Biochemist: The target is a phage antirepressor protein: MTAEISKATFGMTPKEYKSFKGLEQENLRDHMNDLELIFSMLGERVSTEITRTEDAQGYARVENAARRGGRVAGNARKETEKELGRPVISKENYLSGPKRNKKVGYKRER

The starting nanobody, numbered sequentially along its chain, is: EVQLVESGGGLVQAGGSLRLSCAASGFTLSQYNVDWYRQAPGKQRVVVASIYRRGYLDYSNSVKGRFTISRDNAKNTVYLQMNSLKPEDTAVYYCAASTTYAFLPKGYDYWGQGTQVTVSS

Computed backbone of the complex, before any changes:
């Protein structure tokens, strides 16, 4: 996921996002929960569709398409967060555990 | 006057426990998302635990299972119960409050002054 899509979708570059999750060399995608993955894919897909629909050529036009596609996903993320009352973005990573922990998500206070 | 004040830090041996408090004055803390950060010597300030307005919790992997964040609305206070403490938990601990979801330090409305936690072996 490019920095432009990530910034527009999540408000963070991939580097900032990795730092937030306590990652260094690891692949960010392997440490995302289901909603994080869904919005990442939405931002990437919409950016690709805009690029194809407009026949965007050159880095400036492709970068613009990336921002616009990421913004679509970012708006959907924010609306989701409004309904959930918590962020989609999580501090959780899976450095020590298998993907089964990705489905736990956030838990309410006991 | 509006402020957040941390307390409960101190010196503790490895394996021990401490409970930190983050008390708010001048505003209603239950209307805020509250995060605990820590800053070890020579390191950047990093988030370790969050409690959101609707009661959802999130923890960094480094503290999950050992630390518990909670809220007492009657006392306008958020707590961080720290169990099974390790020398690497030695840091200044800060609480921070925001009405939005903050992921970077600049996104918070209020910060406390910090409380020192030192874990000896």
């Amino acid at each position: 996921m490019t920095a432009e899509i990530s910034k527009a979708t999540f408000g963070m570059t991939p580097k900032e996002y990795k730092s937030f999750k306590g990652l260094e060399q690891e692949n960010l995608r392997d440490h995302m929960n289901d909603l994080e993955l869904i919005f990442s894919m939405l931002g990437e897909r919409v950016s690709t569709e805009i690029t194809r629909t407009e026949d965007a050529q050159g880095y400036a036009r492709v970068e613009n398409a990336a921002r616009r596609g990421g913004r679509v996903a970012g708006n959907a993320r924010k609306e989701t967060e409004k309904e959930l009352g918590r962020p989609v973005i999580s501090k959780e990573n899976y450095l020590s555990g298998p993907k089964r922990n990705k489905k736990v998500g956030y838990k309410r206070e006991r | 006057e509006v402020q957040l004040v941390e307390s409960g830090g101190g010196l503790v041996q490895a394996g021990g426990s401490l409970r930190l408090s983050c008390a708010a004055s001048g505003f209603t803390l239950s209307q805020y998302n509250v995060d605990w950060y820590r800053q070890a010597p020579g390191k950047q300030r990093v988030v370790v635990a969050s409690i959101y307005r609707r009661g959802y919790l999130d923890y960094s992997n480094s503290v999950k299972g050992r630390f518990t964040i909670s809220r007492d609305n009657a006392k306008n206070t958020v707590y961080l119960q720290m169990n099974s403490l390790k020398p690497e938990d030695t840091a200044v601990y800060y609480c921070a409050a925001s009405t939005t979801y903050a992921f970077l330090p600049k996104g918070y409305d209020y910060w406390g002054q910090g409380t020192q936690v030192t874990v000896s072996s």

Structural biologist: Every structure and binding effect here is a computed prediction, not a measurement.

Biochemist: The first candidate carries Y101L, in the binder's CDR3. What does that edit do?

Structural biologist: Y101 lies against target E81, G85, R86 and P87, and hydrogen-bonds to the backbone of G85 and R86. The candidate ranks worse than the starting design, which remains the baseline. No reliable binding pose emerges, but leucine lacks both the broad ring and the hydroxyl, so it probably cannot hold this target loop as tyrosine does.

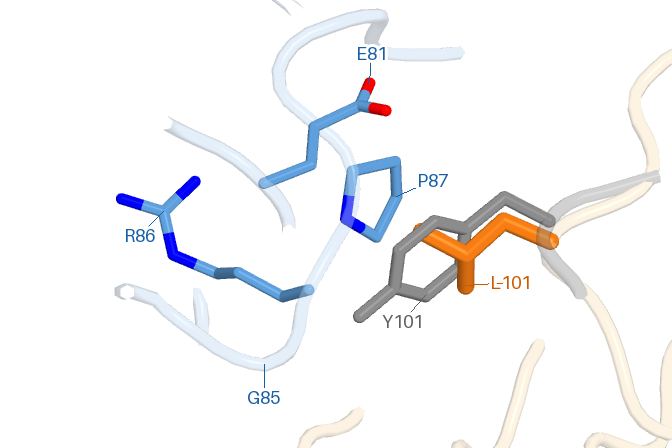
Y101L beside target E81, G85, R86 and P87, with the old side chain gray, the new one orange and target residues blue. In every panel, a dashed line is a polar contact in that particular model; a bond that most other predictions lack is treated as absent in the text.

Biochemist: What about Y101H together with R54W in CDR2?

Structural biologist: Binder R54 hydrogen-bonds to the backbone of target E83 and touches G85, which binder Y101 also contacts. The pair is predicted to bind worse, and its placement is uncertain. Histidine may be too short to stand in for tyrosine, though the bulky tryptophan could also be responsible.

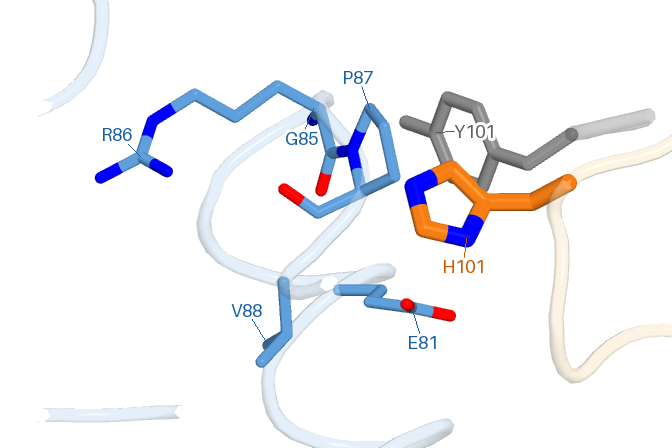
Y101H overlaid on the baseline's pose, near target E81, G85, R86 and P87.

Biochemist: And Y101Q with D58A, also in CDR2?

Structural biologist: Binder D58 forms a salt bridge with target K91, hydrogen-bonds to its backbone and to S90, and touches Y106. Replacing it along with Y101 ranks worse. There is no dependable structure to inspect, and the missing charge, the missing ring or both could account for the drop.

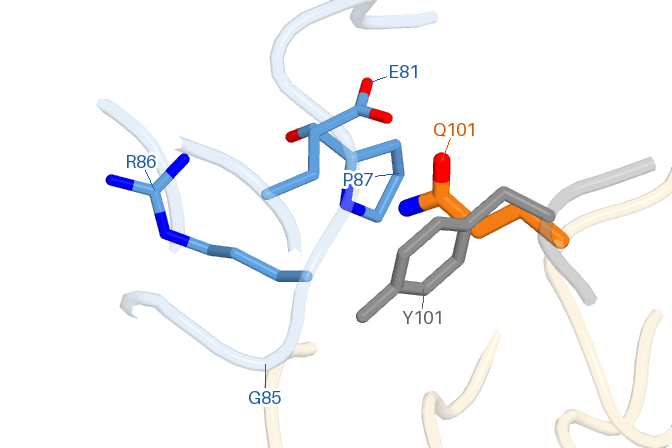
Y101Q overlaid on the baseline's pose, beside target E81, G85, R86 and P87.

Biochemist: How does F103H in CDR3 fare?

Structural biologist: Binder F103 rests on a hydrophobic patch made of target M12, F20, P87 and I89. With histidine the candidate ranks about the same, so the baseline stays. The new ring reaches the same residues, which suggests that a more polar flat ring can serve here. Elsewhere, binder D58 loses its hydrogen bond to target S90 and its packing against K91.

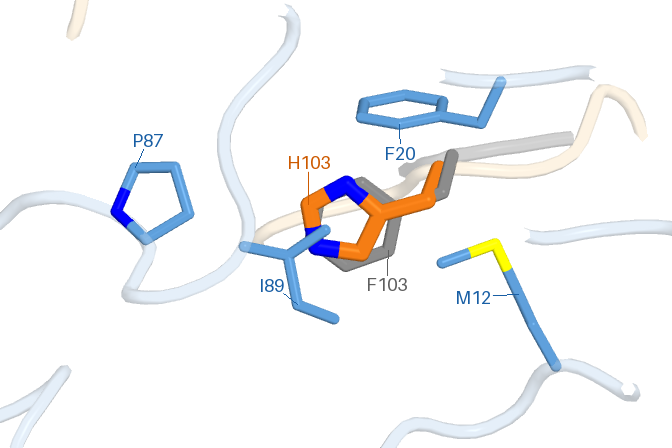
F103H among target M12, F20, P87 and I89.

Biochemist: What happens with L57I in CDR2?

Structural biologist: Binder L57 makes a backbone-to-backbone hydrogen bond with target K107 and leans on E109. The edit ranks better and becomes the baseline. Yet isoleucine keeps no lasting contact with the target. Binder R54 gains a hydrogen bond to the backbone of target K82, while binder D58 loses those to target S90 and the K91 backbone, and binder N61 loses one to target N93. These contacts do not readily explain the gain.

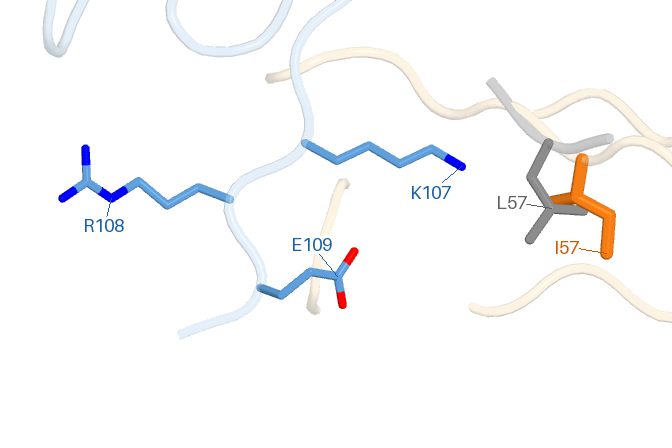
L57I near target K107, R108 and E109.

Biochemist: Suppose that baseline takes F103H along with Y59W in CDR2.

Structural biologist: Binder Y59 only grazes target K91 and E92, while F103 covers the target's hydrophobic patch. This candidate is predicted to bind better, and both edits carry forward. W59 is just as peripheral, and H103 meets the same patch, so the contacts offer no clear reason. It is tempting to credit tryptophan, since F103H alone is neutral, but that comparison comes from a different baseline.

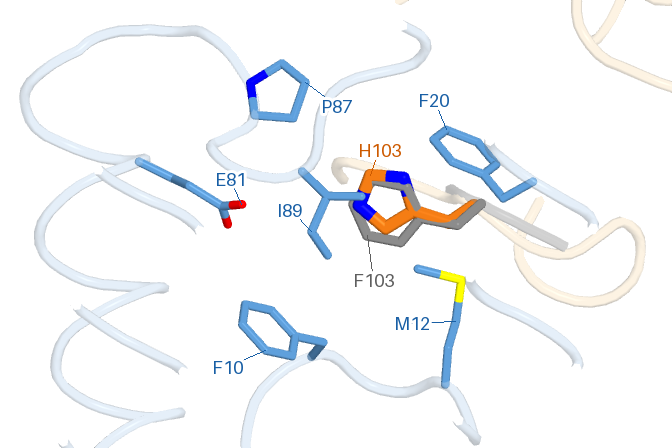
F103H with target F10, M12, F20, E81, P87 and I89.

Biochemist: What does Y52I do in CDR2?

Structural biologist: Binder Y52 sits against target R86 and P87 and hydrogen-bonds to K91. Isoleucine ranks far worse, with no trustworthy pose. The likely reason is that tyrosine both lays a ring against the loop and offers a hydroxyl to the lysine, which a short aliphatic side chain cannot do.

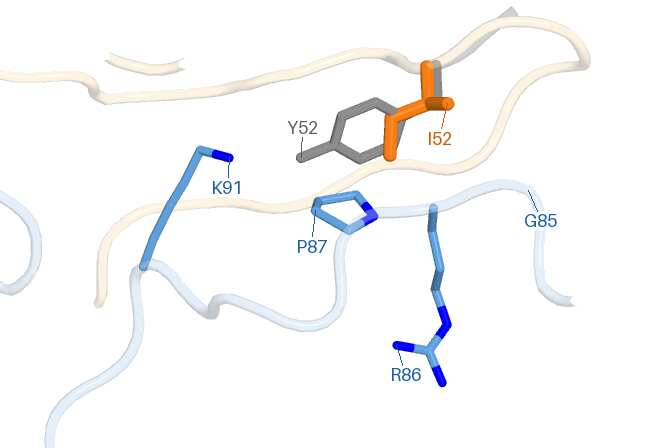
Y52I overlaid on the baseline's pose, near target G85, R86, P87 and K91.

Biochemist: And the CDR2 pair Y56D and D58G?

Structural biologist: Binder Y56 covers target G85 and R86, and binder D58 lies against target K91 in a salt bridge. Predicted binding is far worse, and the complex cannot be placed with confidence. The edits remove an aromatic surface and a charge partner for the lysine, and glycine may loosen the loop, but their shares cannot be separated.

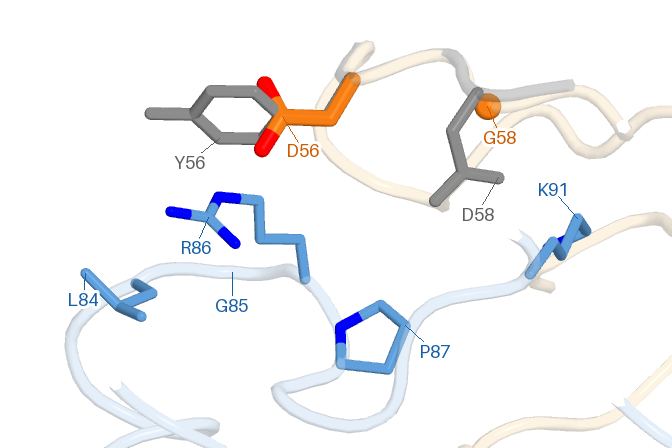
Y56D and D58G overlaid on the baseline's pose, with target G85, R86, P87 and K91.

Biochemist: How about I57T in CDR2 with G107E in CDR3?

Structural biologist: Neither I57 nor G107 of the binder makes persistent contact with the target. The candidate ranks far better and takes over as the baseline. T57 still has no steady partner, and E107 merely brushes target G11, so direct contacts do not account for so large a gain. An effect on loop shape or overall charge is possible, and neither edit can be credited alone.

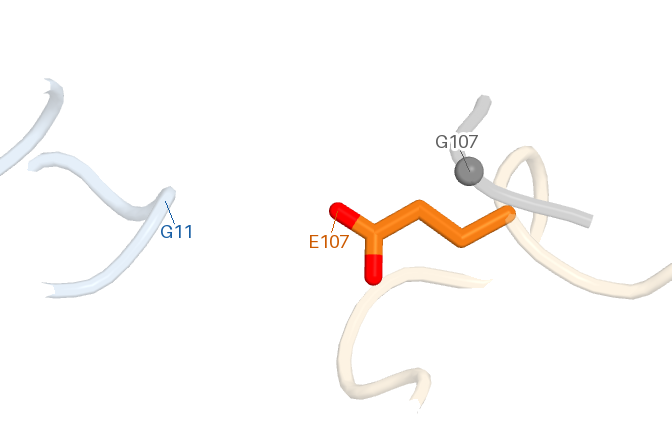
G107E near target G11.

Biochemist: D58E keeps the charge and lengthens the side chain. How does it compare?

Structural biologist: In this baseline, binder D58 simply forms its salt bridge with target K91. Glutamate ranks worse. It retains the bridge, adds packing against K91, and hydrogen-bonds to target S90 and the K91 backbone, so the contacts alone would suggest the opposite. Perhaps the longer, more flexible chain costs more to hold in place.

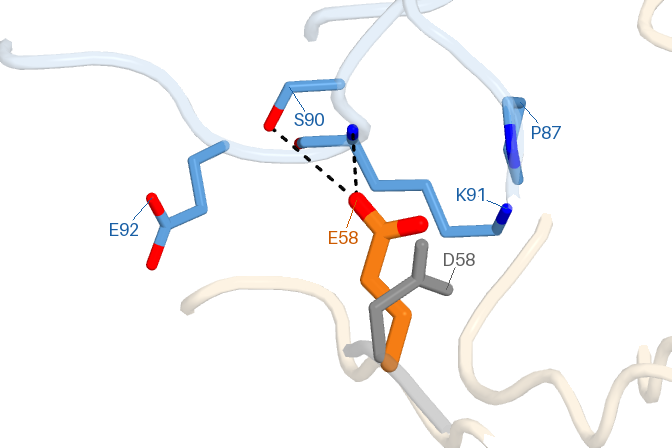
D58E beside target P87, S90, K91 and E92.

Biochemist: What about Y101Q by itself?

Structural biologist: Binder Y101 still spans target E81, G85, R86 and P87, with its hydrogen bonds to the loop backbone. The candidate is predicted to bind far worse. Glutamine touches only P87, and binder Y56 loses contact with target G85. Being able to hydrogen-bond is apparently not enough without the reach and surface of tyrosine.

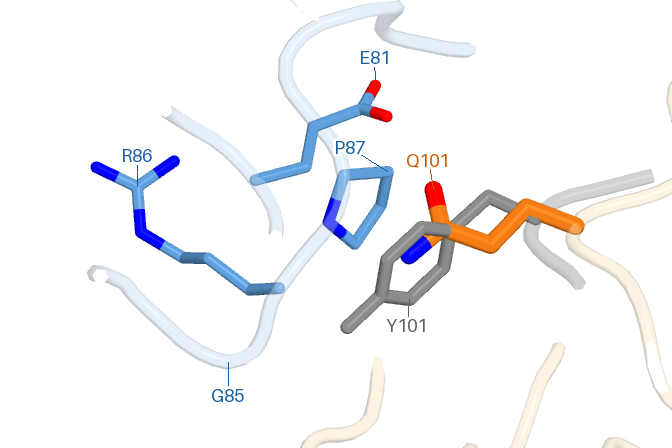
Y101Q with target E81, G85, R86 and P87.

Biochemist: And if D58S is combined with Y101L?

Structural biologist: Those edits replace the binder's salt bridge partner for target K91 and its ring against the target's G85 to P87 stretch. The result ranks far worse, without a well-defined pose. That agrees with Y101L alone, though the baseline has changed, so the larger drop cannot be assigned to serine.

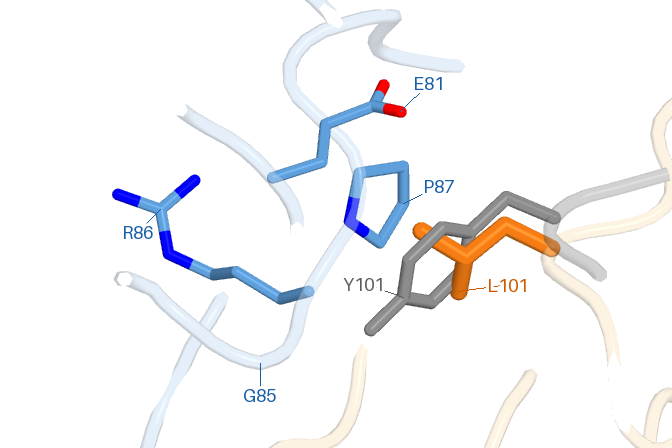
Y101L next to target E81, G85, R86 and P87.

Biochemist: What comes of H103M and E107H, both in CDR3?

Structural biologist: Binder H103 contacts target M12, F20, P87 and I89, while binder E107 skims target G11. Together the edits rank far worse, and the binding geometry is unresolved. Flexible methionine may fit the patch less well than a ring, or losing the negative charge at 107 may matter. This candidate cannot distinguish the two.

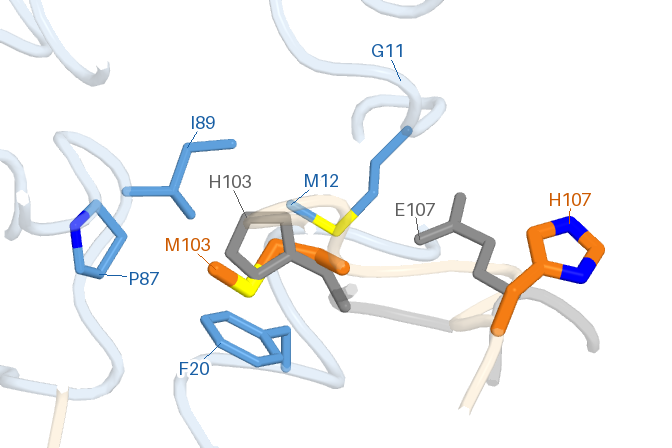
H103M and E107H with target G11, M12, F20, P87 and I89.

Biochemist: Staying in CDR3, how does L104H do?

Structural biologist: Binder L104 nestles against target M12 and the helix residue E16. With histidine, predicted binding is far worse. It keeps the E16 contact and gains a hydrogen bond to the backbone of target G11, but loses M12. Nonpolar packing on that methionine seems to be worth more than the new polar bond.

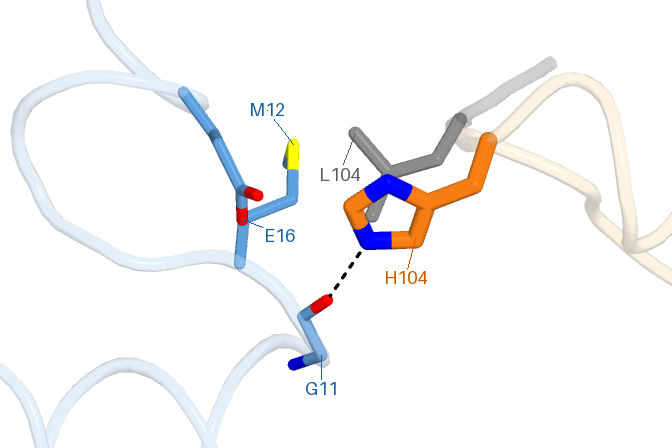
L104H beside target G11, M12 and E16.

Biochemist: What about Y101N with L104V?

Structural biologist: Binder Y101 holds the target loop around R86, and binder L104 meets target M12 and E16. This candidate ranks far worse and yields no convincing pose. Both replacements are shorter and may fail to reach their partners, although nothing here isolates the effect of valine.

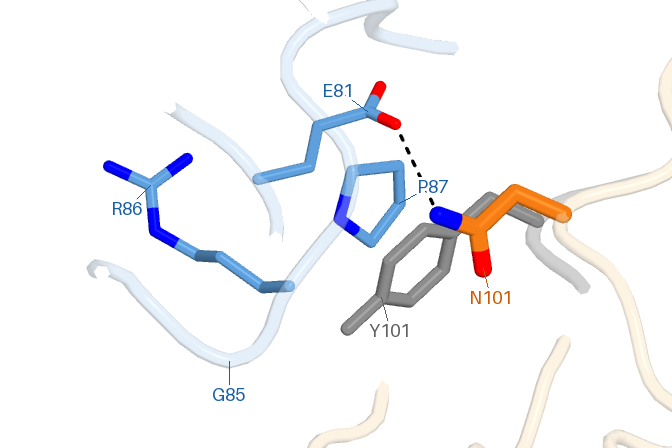
Y101N near target E81, G85, R86 and P87.

Biochemist: And S50D with Y52I, in CDR2?

Structural biologist: Binder S50 and Y52 both hydrogen-bond to target K91, and the tyrosine also lies on target R86 and P87. The pair is predicted to bind far worse. I52 keeps the packing but not the hydrogen bond. Target K91 now forms salt bridges with binder D50 and D35 in place of D58, which turns to target S90. Binder R54 also loses its bond to the target's E83 backbone, and binder Y56 its contact with target G85. The new charge pairs apparently do not make up for the disturbed arrangement.

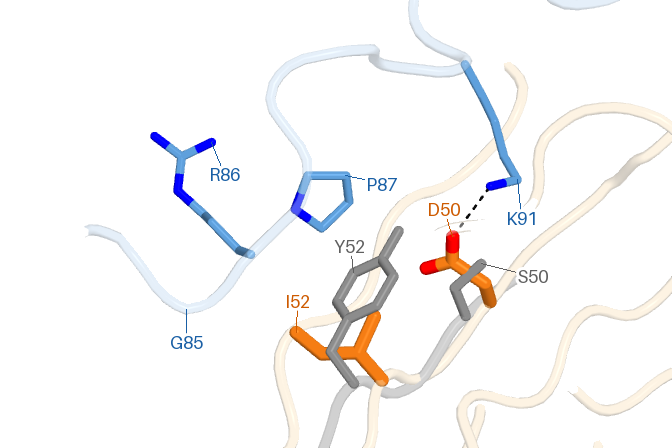
S50D and Y52I with target G85, R86, P87 and K91.

Biochemist: What does H103R do?

Structural biologist: Binder H103 occupies the patch of target M12, F20, P87 and I89. Arginine ranks worse. It still reaches M12, F20 and I89 but no longer P87, and a long, charged side chain probably suits this nonpolar surface less than a compact ring does.

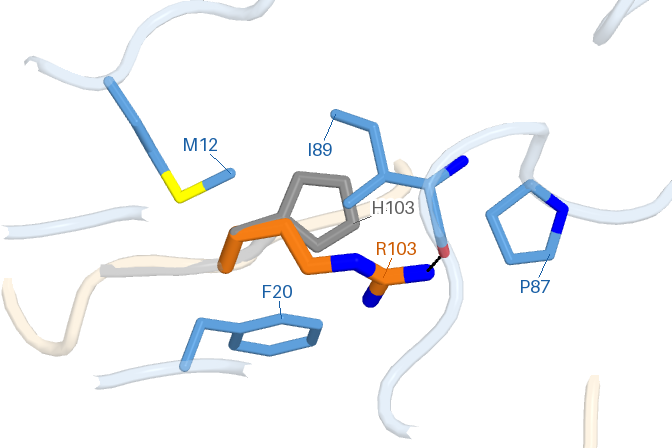
H103R among target M12, F20, P87 and I89.

Biochemist: How does Y56H compare?

Structural biologist: Binder Y56 lies over target G85 and R86. The ranking is essentially unchanged, and the baseline keeps tyrosine. Histidine preserves both contacts and adds a hydrogen bond to the backbone of target L84, suggesting that either ring can cover this spot.

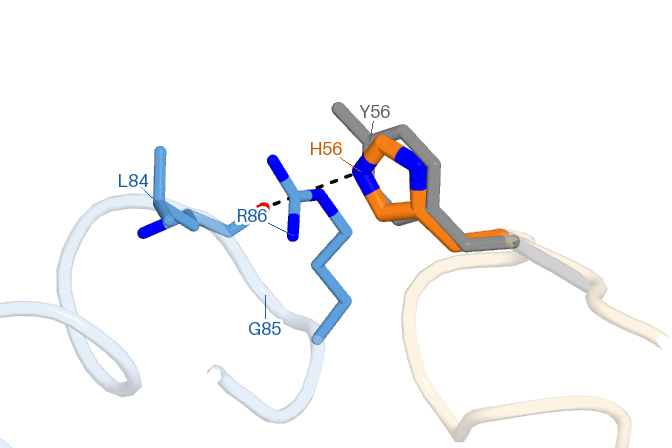
Y56H beside target L84, G85 and R86.

Biochemist: Which design ranks best overall?

Structural biologist: The one carrying L57T, Y59W, F103H and G107E relative to the start. It ranks far better than the starting design, and its interface is predicted with confidence. Its sequence is: EVQLVESGGGLVQAGGSLRLSCAASGFTLSQYNVDWYRQAPGKQRVVVASIYRRGYTDWSNSVKGRFTISRDNAKNTVYLQMNSLKPEDTAVYYCAASTTYAHLPKEYDYWGQGTQVTVSS

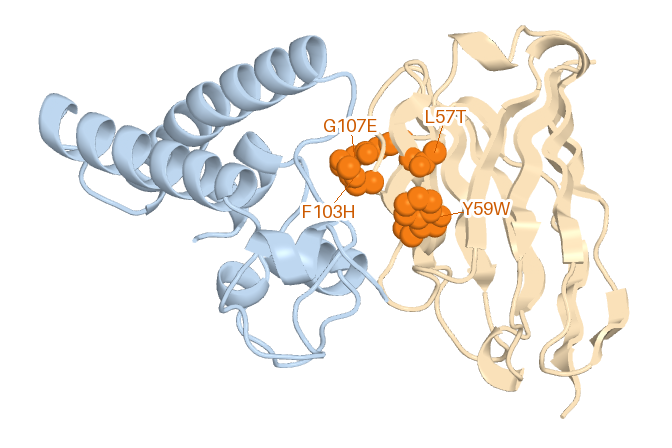
The whole final complex, with the target pale blue, the binder pale orange and the side chains that differ from the start as orange spheres.

Biochemist: So what does this target want from a binder?

Structural biologist: The predictions favor a firm hold on the target loop from G85 to N93. On the binder, that means tyrosine at 101 and 52, each supplying a ring and hydrogen bonding, and a ring at 56, where histidine also serves. Binder S50, Y52 and D58 surround target K91, with aspartate preferred over glutamate at 58. Binder R54 bonds to the backbone at the end of a target helix, and framework V47, N61 and K64 add contacts whose importance is untested.

At the hydrophobic patch around target M12 and F20, the predictions favor histidine or phenylalanine at binder position 103 and leucine at 104. Binder T57, W59 and E107 belong to the best-ranked combination, although they make little or no contact. The things to avoid are smaller side chains at 101 or 52, arginine at 103, histidine at 104, and assuming that an extra hydrogen bond or salt bridge will improve predicted binding.